The surface this antibody Fv covers, on a hydrolase from Flavobacteriaceae, is mostly loop. One stretch presents two neighbouring glutamates, then a methionine, a threonine and a pair of glycines. Nearby, a strand and further loops offer aromatic and aliphatic side chains.

The target sequence, which may be a single domain of the enzyme: MEKNQVYHDTISNLRDEVLALSEFKLDHTEAALSYFEDRGYKVSELIPFIKDEIYELNVMKGEEHPLIPYASMTGGKMLINSIRLLNHKWIIANFSDGKYWGELLIGYEITEDEQLKFKLIDSFLYPTQ

The starting Fv: VH: EVQLVESGGGLVQPGGSLRLSCAASGFTLRTYIMHWVRQAPGKGLEWVAATLPIFKATTYADSVKGRFTISADTSKNTAYLQMNSLRAEDTAVYYCARYASQKRSYFEYWGQGTLVTVSS VL: DIQMTQSPSSLSASVGDRVTITCRASQSIDYFLAWYQQKPGKAPKLLIYSADNLQSGVPSRFSGSRSGTDFTLTISSLQPEDFATYYCQQYYRLFTFGQGTKVEIK

Here is the predicted structure of the unmutated complex.
């Protein structure tokens, strides 16, 4: 009984932590899941598809990255290297050139004609030390 | 119209110091990466340093690291190159340059250059 | 360190000639290559970016091309105002210039 009580208390505390850490993730946000599912999308397939579409912007021909508003200080261009979908409207991403780095807040939508569109909402670079 | 005007060049002894200025007009320098590129007399071009003033981010060529400091005063729309411990091989025309845009990393805009001569 | 080997170091040509200048990168630089023209006593002027894109205001007789790590600047019909030194420059990782090619017009 006493050992079982300690295990149950530990599991309960770990569940609370998992819930807190899962906040602001699309696949753990019921209302955002329902938004896409009500429109006929399978979110388990949609998430990797959206991430792949964003990563493909890194290798598009052209001098400018479509979503990163900063040139690299060391030539080439900045690349997105980490992506999290927060909800059905917003994505947060990290970008870097290997020496300097920052974050993007990206708006996204799937239009009525099923086109995925991205729009930069905000961004910043971290100061160097 | 984008314009860059360098000043502050001159004759200096080895071990001496000099500060170059690059006055910018036609754009707000604060959010653009600014560069210094030098050309020894009769020689090719060598990149020296870069700064992004809004974040005070800097990077330097190995040949000048520890001796040169790039900076900017955004209220004067001016970039600077502080050159210390000058050597004869630092003798060159110094150009300031700007990337084509905030997103494109090739040098579209150049100043006229300012000559630095380091000799005894 | 990415080295840019430019050739020839100089050439002489007549007005109307086709001129070709070559630049080789010591490693892959993708398409991050620019060409500059520099006249005596003047700053460099951008001609070509991204290996083959003509900068605005540059005459169409100038063109660039890429084959692997070999890059070429071509002047299809040399004009008297094309007397200058030409530099390639990689901007894939930091910035390295070729040694230059002086073009003299007969």
């Amino acid at each position: 009984m006493e050992k079982n009580q300690v295990y149950h208390d530990t599991i309960s505390n770990l569940r609370d932590e998992v819930l807190a850490l899962s906040e602001f993730k699309l696949d753990h946000t019921e209302a955002a899941l329902s938004y896409f599912e009500d429109r006929g999308y399978k979110v388990s397939e949609l998430i990797p598809f959206i991430k792949d579409e964003i990563y493909e912007l890194n290798v598009m021909k052209g001098e400018e990255h479509p979503l990163i508003p900063y040139a690299s200080m060391t030539g080439g261009k900045m690349l997105i290297n980490s992506i999290r979908l927060l909800n059905h409207k917003w994505i947060i991403a990290n970008f870097s050139d290997g020496k300097y780095w920052g974050e993007l807040l990206i708006g996204y939508e799937i239009t009525e004609d099923e086109q995925l569109k991205f729009k930069l909402i905000d961004s910043f670079l971290y100061p160097t030390q | 119209e984008v314009q860059l005007v360098e000043s502050g060049g001159g004759l200096v002894q080895p071990g001496g110091s000099l500060r170059l200025s690059c006055a910018a007009s036609g754009f707000t320098l604060r959010t653009y990466i600014m560069h210094w590129v030098r050309q020894a007399p009769g020689k090719g071009l060598e990149w020296v340093a870069a700064t992004l003033p809004i974040f005070k981010a800097t990077t330097y060529a190995d040949s000048v690291k520890g001796r040169f400091t790039i900076s900017a005063d955004t209220s004067k729309n001016t970039a600077y190159l502080q050159m210390n411990s000058l050597r004869a091989e630092d003798t060159a025309v110094y150009y300031c340059a700007r990337y084509a845009s905030q997103k494109r990393s090739y040098f579209e805009y150049w100043g006229q250059g300012t000559l630095v001569t380091v000799s005894s | 360190d990415i080295q840019m080997t430019q050739s020839p170091s100089s050439l002489s040509a007549s007005v109307g000639d086709r001129v070709t200048i070559t630049c080789r990168a010591s490693q892959s630089i993708d398409y991050f290559l620019a060409w500059y023209q520099q006249k005596p006593g003047k700053a460099p002027k951008l001609l070509i970016y991204s290996a083959d894109n003509l900068q605005s205001g540059v005459p169409s007789r100038f063109s660039g091309s890429r084959s692997g790590t070999d890059f070429t600047l071509t002047i299809s019909s040399l004009q008297p105002e094309d007397f200058a030194t030409y530099y390639c420059q990689q901007y894939y990782r930091l910035f390295t210039f070729g040694q230059g090619t002086k073009v003299e017009i007969k």

All binding outcomes described here, like the structures behind them, are computed rather than measured. Numbering runs sequentially along each chain, without an antibody numbering scheme. Binder residues are labelled heavy or light, and all others belong to the target. Each trial mutates the reference, meaning the best design so far, and is compared with it.

Trial 1 is light p.Leu94Thr/p.Phe95Val, in CDR-L3. Light Leu94 rests against target Thr74, with a hydrogen bond between their backbones, and light Phe95 covers Thr74 and Gly75. In this binder, the pair is predicted to reduce binding sharply. The variant has no reliable placement on the target, so its contacts cannot be read. Two smaller, beta-branched side chains may cover the target loop poorly, though their effects cannot be separated.

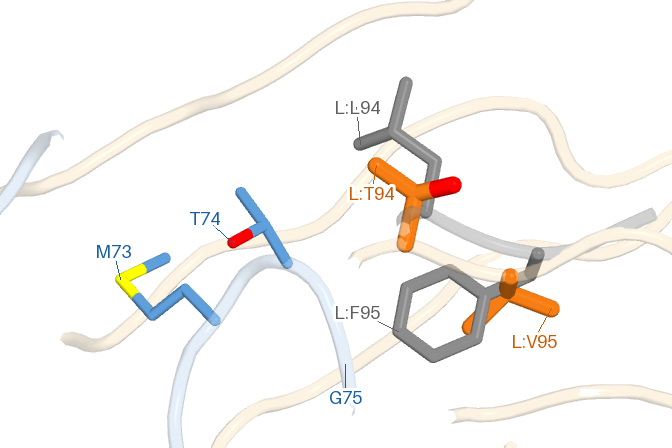
Light p.Leu94Thr/p.Phe95Val laid onto the reference pose beside target Met73, Thr74 and Gly75, with old side chains gray, new ones orange and target residues blue. These views use one predicted model apiece and draw its polar contacts as dashes; the text follows the consensus of the predictions, so the two can differ.

Trial 2, heavy p.Ile33Trp, changes a CDR-H1 residue that contacts target Ala71 and Met73. If tested, it should come out far behind the reference. No trustworthy complex emerges. The likely difficulty is size, since an indole ring needs much more room than isoleucine occupies against this loop.

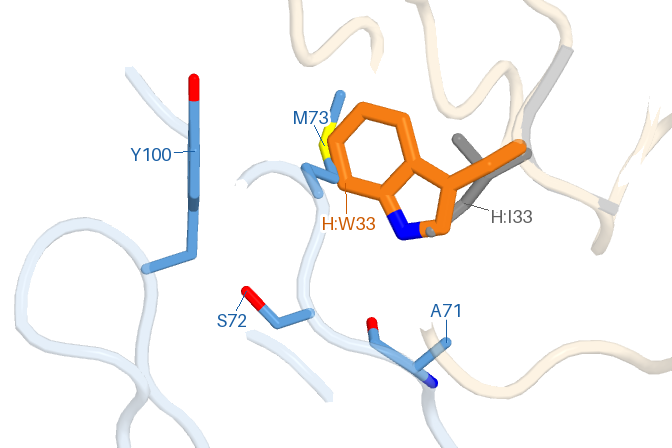
Heavy p.Ile33Trp laid onto the reference pose, with target Ala71, Ser72, Met73 and Tyr100.

Trial 3 is heavy p.Ala57Leu, in CDR-H2, where the alanine meets target Met73 and Tyr100. My read of the prediction is a probable gain in affinity. Leucine keeps both partners and reaches Leu125 and Pro127. Heavy Phe55 also gains Tyr70 and Phe124, and light Phe95 gains Met73, while heavy Ser105 stops packing against Gly75. The longer side chain appears to fill hydrophobic space that a methyl group leaves open. This variant becomes the reference.

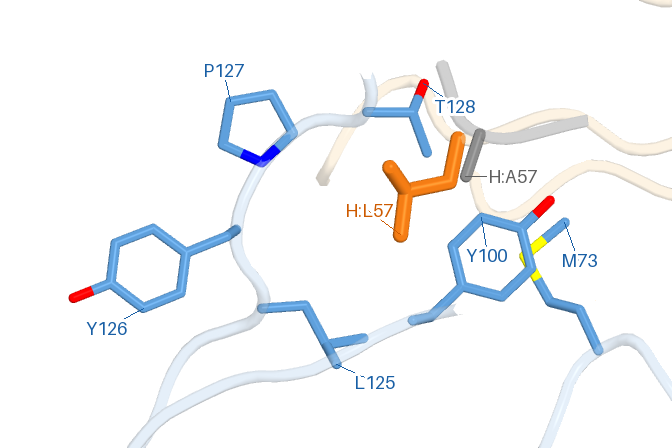
Heavy p.Ala57Leu among target Met73, Tyr100, Leu125 and Pro127.

Trial 4 is heavy p.His35Phe/light p.Leu94Met. Heavy His35, in CDR-H1, only grazes Met73, while light Leu94 holds Thr74. Computationally, the combination is predicted to weaken binding greatly. Both replacements keep the old contacts, and light Tyr31 gains Lys61. However, heavy Arg104 leaves Glu63, and hydrogen bonds are lost from heavy Ser105 to Gly76 and from light Tyr91 to Glu63. One or both mutations may shift how the neighbouring binder loops sit.

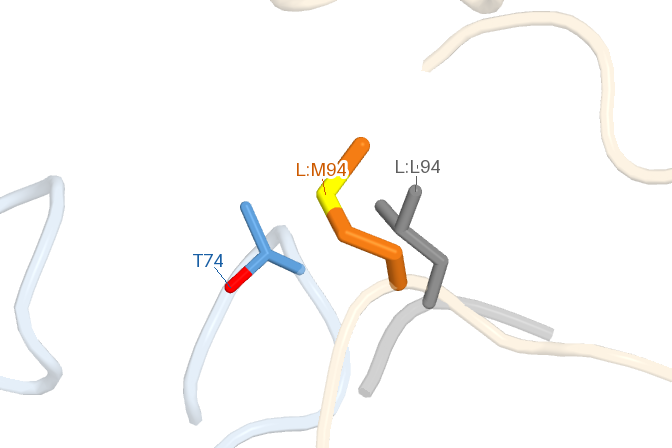
Light p.Leu94Met beside target Thr74.

Trial 5, heavy p.Lys103Thr, shortens a CDR-H3 residue lying against Glu64 and Pro69. In this binder, it leaves predicted binding essentially unaltered. Threonine retains both contacts and hydrogen-bonds to Glu64, suggesting that a long, positive side chain is dispensable here. With no clear gain, the reference keeps lysine.

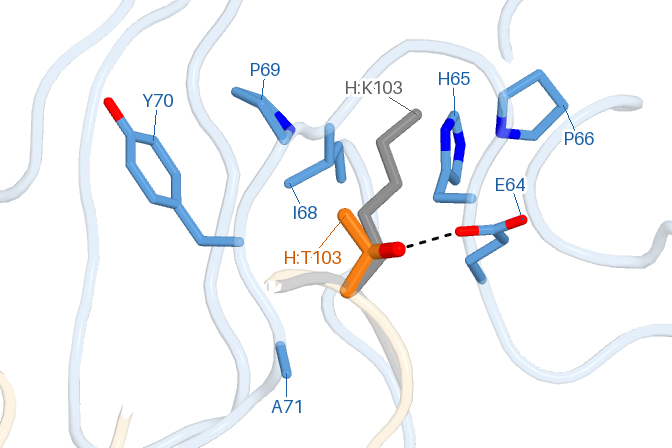
Heavy p.Lys103Thr with the target loop around Glu64, His65 and Pro69.

Trial 6 is light p.Leu94Ser/p.Phe95Asn. Light Leu94 contacts Thr74, and light Phe95 now spans Met73, Thr74 and Gly75. On testing, this variant would be expected to fall well behind the reference. It cannot be placed on the target with confidence. Together with trial 1, this suggests that at least one of these positions needs nonpolar bulk.

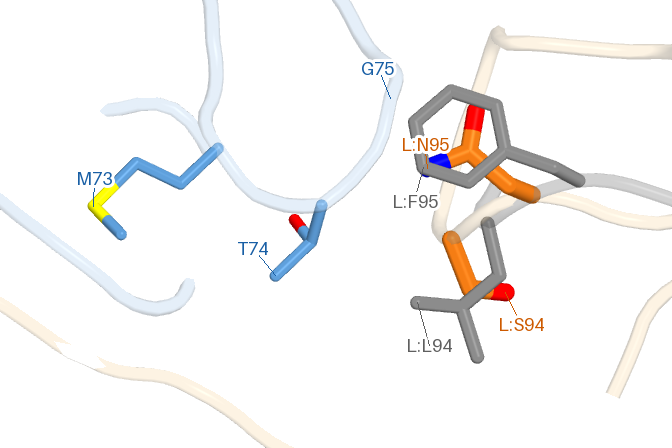
Light p.Leu94Ser/p.Phe95Asn with target Met73, Thr74 and Gly75.

Trial 7, light p.Tyr92Phe, removes the hydroxyl from a CDR-L3 residue whose backbone hydrogen-bonds to that of Gly76. I read the modelled result as probably no real difference. The bond persists, as one would expect of an interaction that uses no side-chain atoms, and the reference stands.

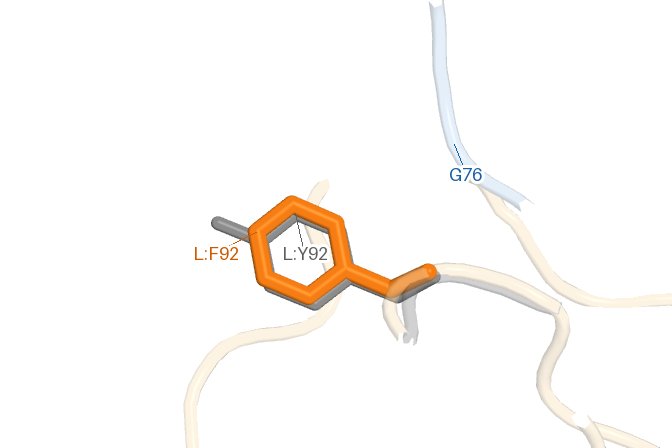
Light p.Tyr92Phe next to target Gly76.

Trial 8 is heavy p.Thr51Tyr, at a CDR-H2 position in marginal contact with Met73. The calculation predicts roughly unchanged binding. Tyrosine also just brushes Met73, so its extra bulk probably lies outside the interface. Elsewhere, heavy Thr59 trades its hydrogen bond to Lys99 for one to Tyr100, both it and light Phe95 lose Met73, and light Tyr31 gains Lys61. The mutation is not kept.

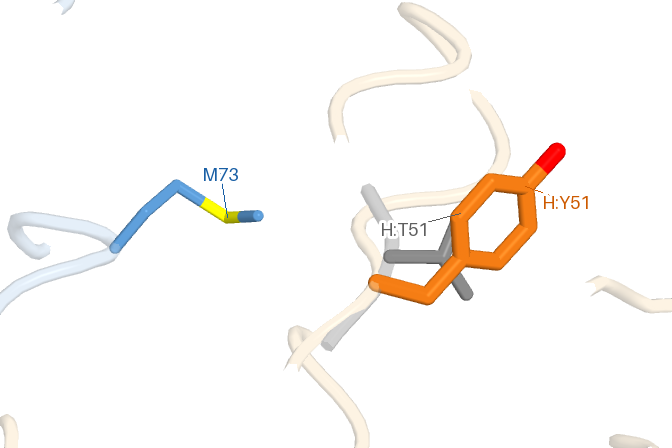
Heavy p.Thr51Tyr near target Met73.

Trial 9 is heavy p.Phe55His/p.Ser105Thr. Heavy Phe55, in CDR-H2, lies against Tyr70, Phe124 and Leu125, and heavy Ser105, in CDR-H3, hydrogen-bonds to the Gly76 backbone. In this binder, the pair lowers predicted binding. Histidine retains only Leu125, heavy Leu57 loses Leu125 and Pro127, and heavy Thr59 loses Met73. The new threonine keeps the bond and adds Ala71 and Gly75, and gains elsewhere include a salt bridge from light Asp52 to Lys61. Poorer coverage of the hydrophobic patch plausibly outweighs these additions, although neither mutation is tested alone.

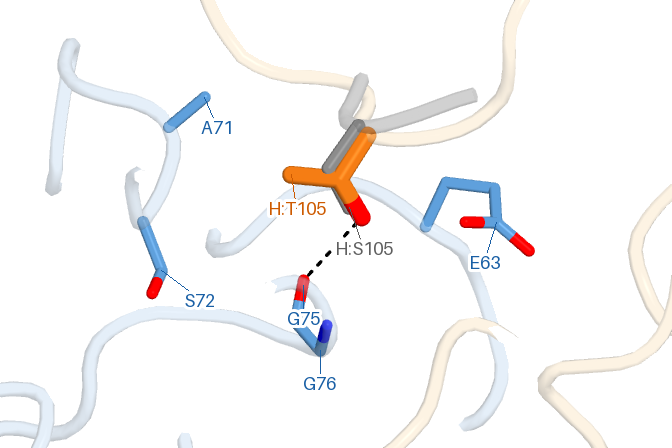
Heavy p.Ser105Thr with target Glu63, Ala71, Gly75 and Gly76.

Trial 10, heavy p.Thr59Val, alters a CDR-H2 residue that touches Met73 and hydrogen-bonds to Lys99. If tested, it should come out about level with the reference. Valine has a similar shape and keeps Met73, but cannot form the bond. That bond therefore seems to contribute little, perhaps because water can replace it. Threonine stays.

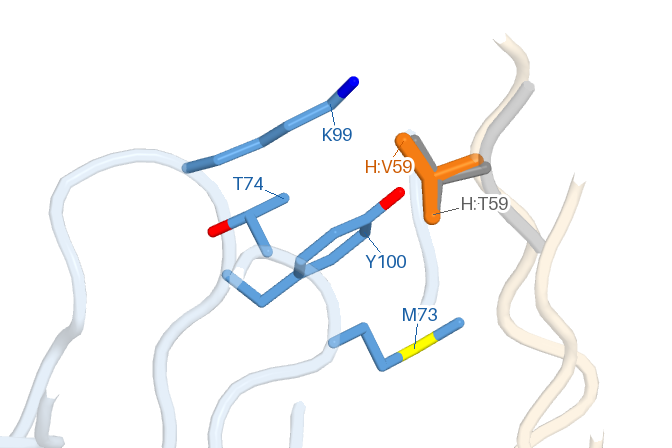
Heavy p.Thr59Val with target Met73, Thr74, Lys99 and Tyr100.

Trial 11, heavy p.Thr51Pro, returns to the threonine that skims Met73. My reading of the model is a probable large loss in affinity. No dependable binding geometry is found. Since tyrosine is tolerated here, the likely cause lies in the backbone: proline removes an amide hydrogen and restricts rotation, which could distort CDR-H2.

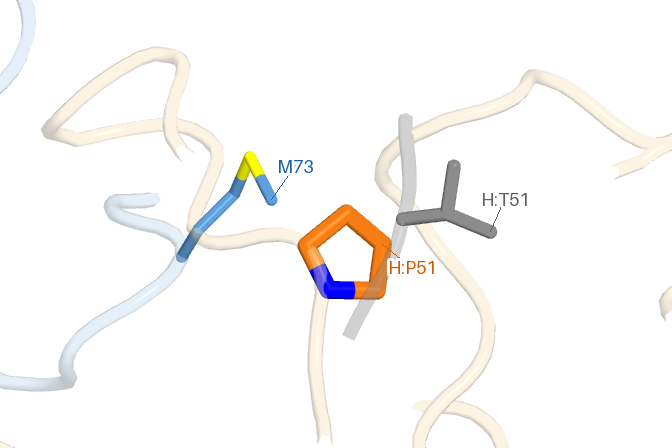
Heavy p.Thr51Pro laid onto the reference pose near target Met73.

Trial 12 is light p.Tyr91Ile/p.Tyr92Leu. Both tyrosines make backbone hydrogen bonds with Gly76, and light Tyr91 also contacts and hydrogen-bonds to Glu63. In the computed comparison, binding stays about the same. The backbone bonds survive, while the light Tyr91 contacts with Glu63 disappear, as does the bond from heavy Ser105 to Gly76. Main-chain placement seems to matter more here than the rings do. The reference is unchanged.

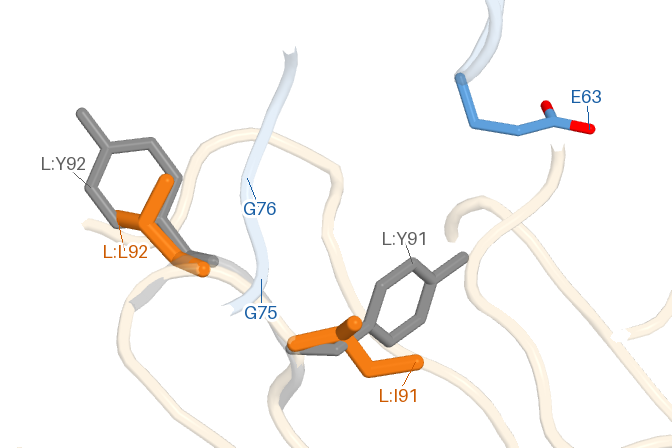
Light p.Tyr91Ile/p.Tyr92Leu with target Glu63, Gly75 and Gly76.

Trial 13 is heavy p.Ile33Thr/p.Tyr99Arg. Heavy Ile33 touches Ala71 and Met73, while heavy Tyr99, in CDR-H3, touches Ala71 and hydrogen-bonds to the Ser72 backbone. In this binder, the mutations are expected to reduce binding severely. The modelled complex is too uncertain to interpret. Placing a smaller polar residue and a positive charge against this uncharged stretch may spoil the fit, but either could be responsible.

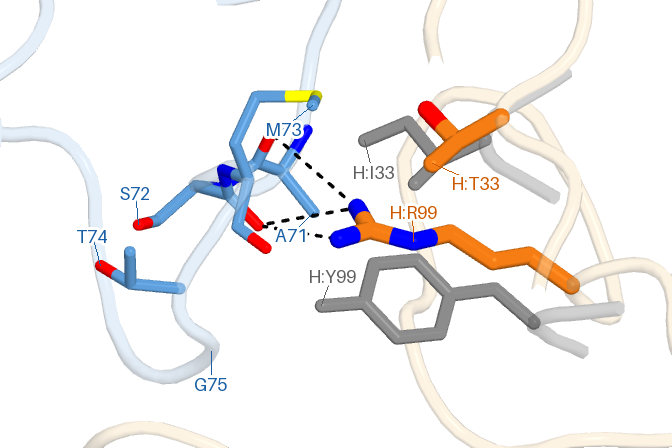
Heavy p.Ile33Thr/p.Tyr99Arg beside the target stretch from Ala71 to Gly75.

Trial 14 is heavy p.Leu57Tyr/p.Lys103His. Heavy Leu57 contacts Met73, Tyr100, Leu125 and Pro127, and heavy Lys103 contacts Glu64 and Pro69. If tested, the variant should trail the reference by a wide margin. Yet both positions keep their partners: tyrosine adds Tyr126 and Thr128, with a hydrogen bond to the Tyr126 backbone, and histidine bonds to Glu64. The light chain also engages Lys61. Meanwhile, heavy Phe55 loses Tyr70 and Phe124, and light Phe95 loses Met73. The larger tyrosine may disturb that packing, though the contacts do not fully explain so large a drop.

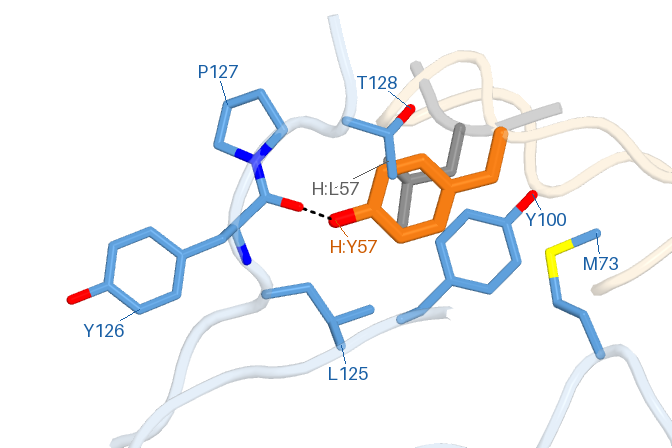
Heavy p.Leu57Tyr with target Met73, Tyr100 and Leu125 through Thr128.

Trial 15 is heavy p.Leu57Ile/p.Arg104Lys. Heavy Leu57 occupies the same hydrophobic patch, while heavy Arg104, in CDR-H3, lies along Glu63 and Glu64 and forms a salt bridge with the latter. I read this prediction as a probable loss in affinity. Isoleucine keeps Met73, Tyr100 and Pro127 but misses Leu125, and lysine touches both glutamates without the bridge. Branching closer to the backbone may suit the patch less well, although the paired design leaves the cause open.

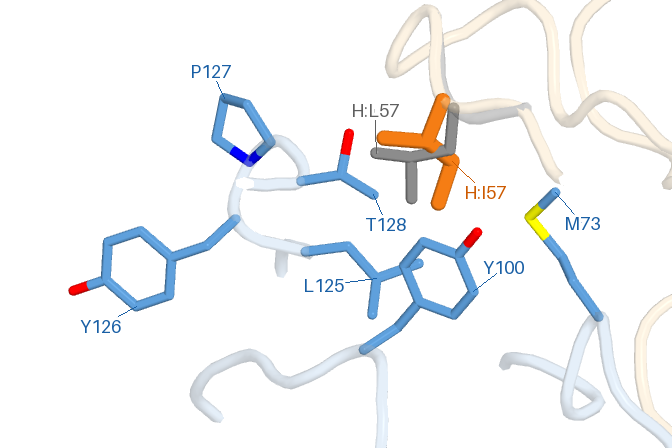
Heavy p.Leu57Ile among target Met73, Tyr100, Leu125 and Pro127.

Trial 16 is heavy p.Arg104Thr/p.Tyr106His, both in CDR-H3. The arginine contacts both glutamates and pairs with the charge of Glu64, and the tyrosine rests against Glu63. Computationally, the pair is predicted to strengthen binding. Threonine still touches both glutamates despite giving up the salt bridge, and histidine keeps Glu63 while adding a hydrogen bond to it. Between them, heavy Ser105 gains a backbone hydrogen bond to Glu63 and recovers Gly75. The smaller residues may let the loop settle more closely around Glu63. Both join heavy Leu57 in the new reference.

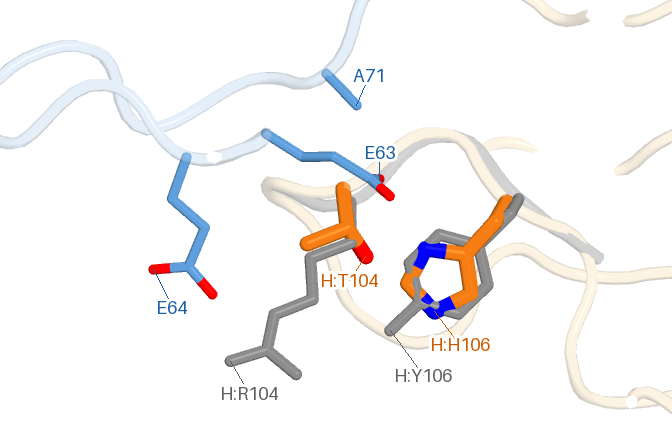
Heavy p.Arg104Thr/p.Tyr106His with target Glu63, Glu64 and Ala71.

Trial 17 is heavy p.Leu52Phe/light p.Arg93Tyr. In the reference, heavy Leu52 in CDR-H2 scarcely reaches Met73 and Leu125, and light Arg93 in CDR-L3 only brushes Thr74. In this binder, the combination boosts predicted binding. Phenylalanine sits against Tyr70, Met73 and Leu125, and tyrosine against Thr74. The rings seem to turn glancing contacts into fuller packing, though their separate contributions are unknown. Both are carried forward.

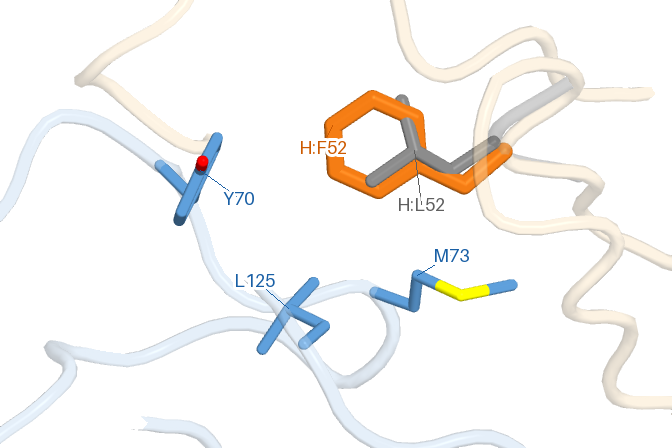
Heavy p.Leu52Phe with target Tyr70, Met73 and Leu125.

The best design overall carries heavy p.Leu52Phe/p.Ala57Leu/p.Arg104Thr/p.Tyr106His and light p.Arg93Tyr. It is predicted to bind far better than the starting Fv, and its interface is modelled with confidence.

Its sequence: VH: EVQLVESGGGLVQPGGSLRLSCAASGFTLRTYIMHWVRQAPGKGLEWVAATFPIFKLTTYADSVKGRFTISADTSKNTAYLQMNSLRAEDTAVYYCARYASQKTSHFEYWGQGTLVTVSS VL: DIQMTQSPSSLSASVGDRVTITCRASQSIDYFLAWYQQKPGKAPKLLIYSADNLQSGVPSRFSGSRSGTDFTLTISSLQPEDFATYYCQQYYYLFTFGQGTKVEIK

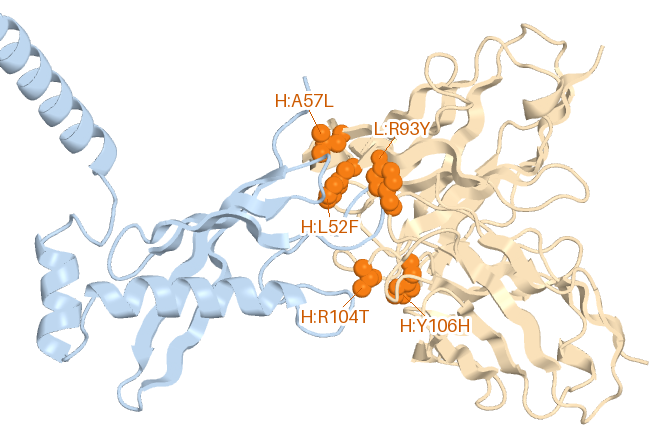
The whole final complex, with the target pale blue, the binder pale orange and side chains that differ from the start as orange spheres.

Against this target, the predictions favor well-fitted nonpolar side chains over the patch formed by Tyr70, Met73, Tyr100, Phe124, Leu125 and Pro127. Heavy Phe52, heavy Phe55 and heavy Leu57 supply them, with the leucine supported by a single-mutation trial. Along Ala71 to Gly75, they favor keeping heavy Ile33, heavy Tyr99, light Leu94 and light Phe95, with an aromatic ring at light position 93. At the acidic end, they favor compact polar residues at heavy positions 104 to 106 and hydrogen bonds to Glu63, with no need for a salt bridge to Glu64. Light positions 91 and 92 appear to hold Gly76 through their backbones and accept other side chains, and heavy positions 59 and 103 also allow some change.

The predictions argue against tryptophan at heavy position 33, proline at heavy position 51, and shrinking light positions 94 and 95 together. With less certainty, because the mutations come in pairs, they also discourage histidine at heavy 55, tyrosine or isoleucine at heavy 57, threonine at heavy 33 combined with arginine at heavy 99, and phenylalanine at heavy 35 combined with methionine at light 94. Added bulk is favored where it fills open space while leaving the neighbouring packing intact.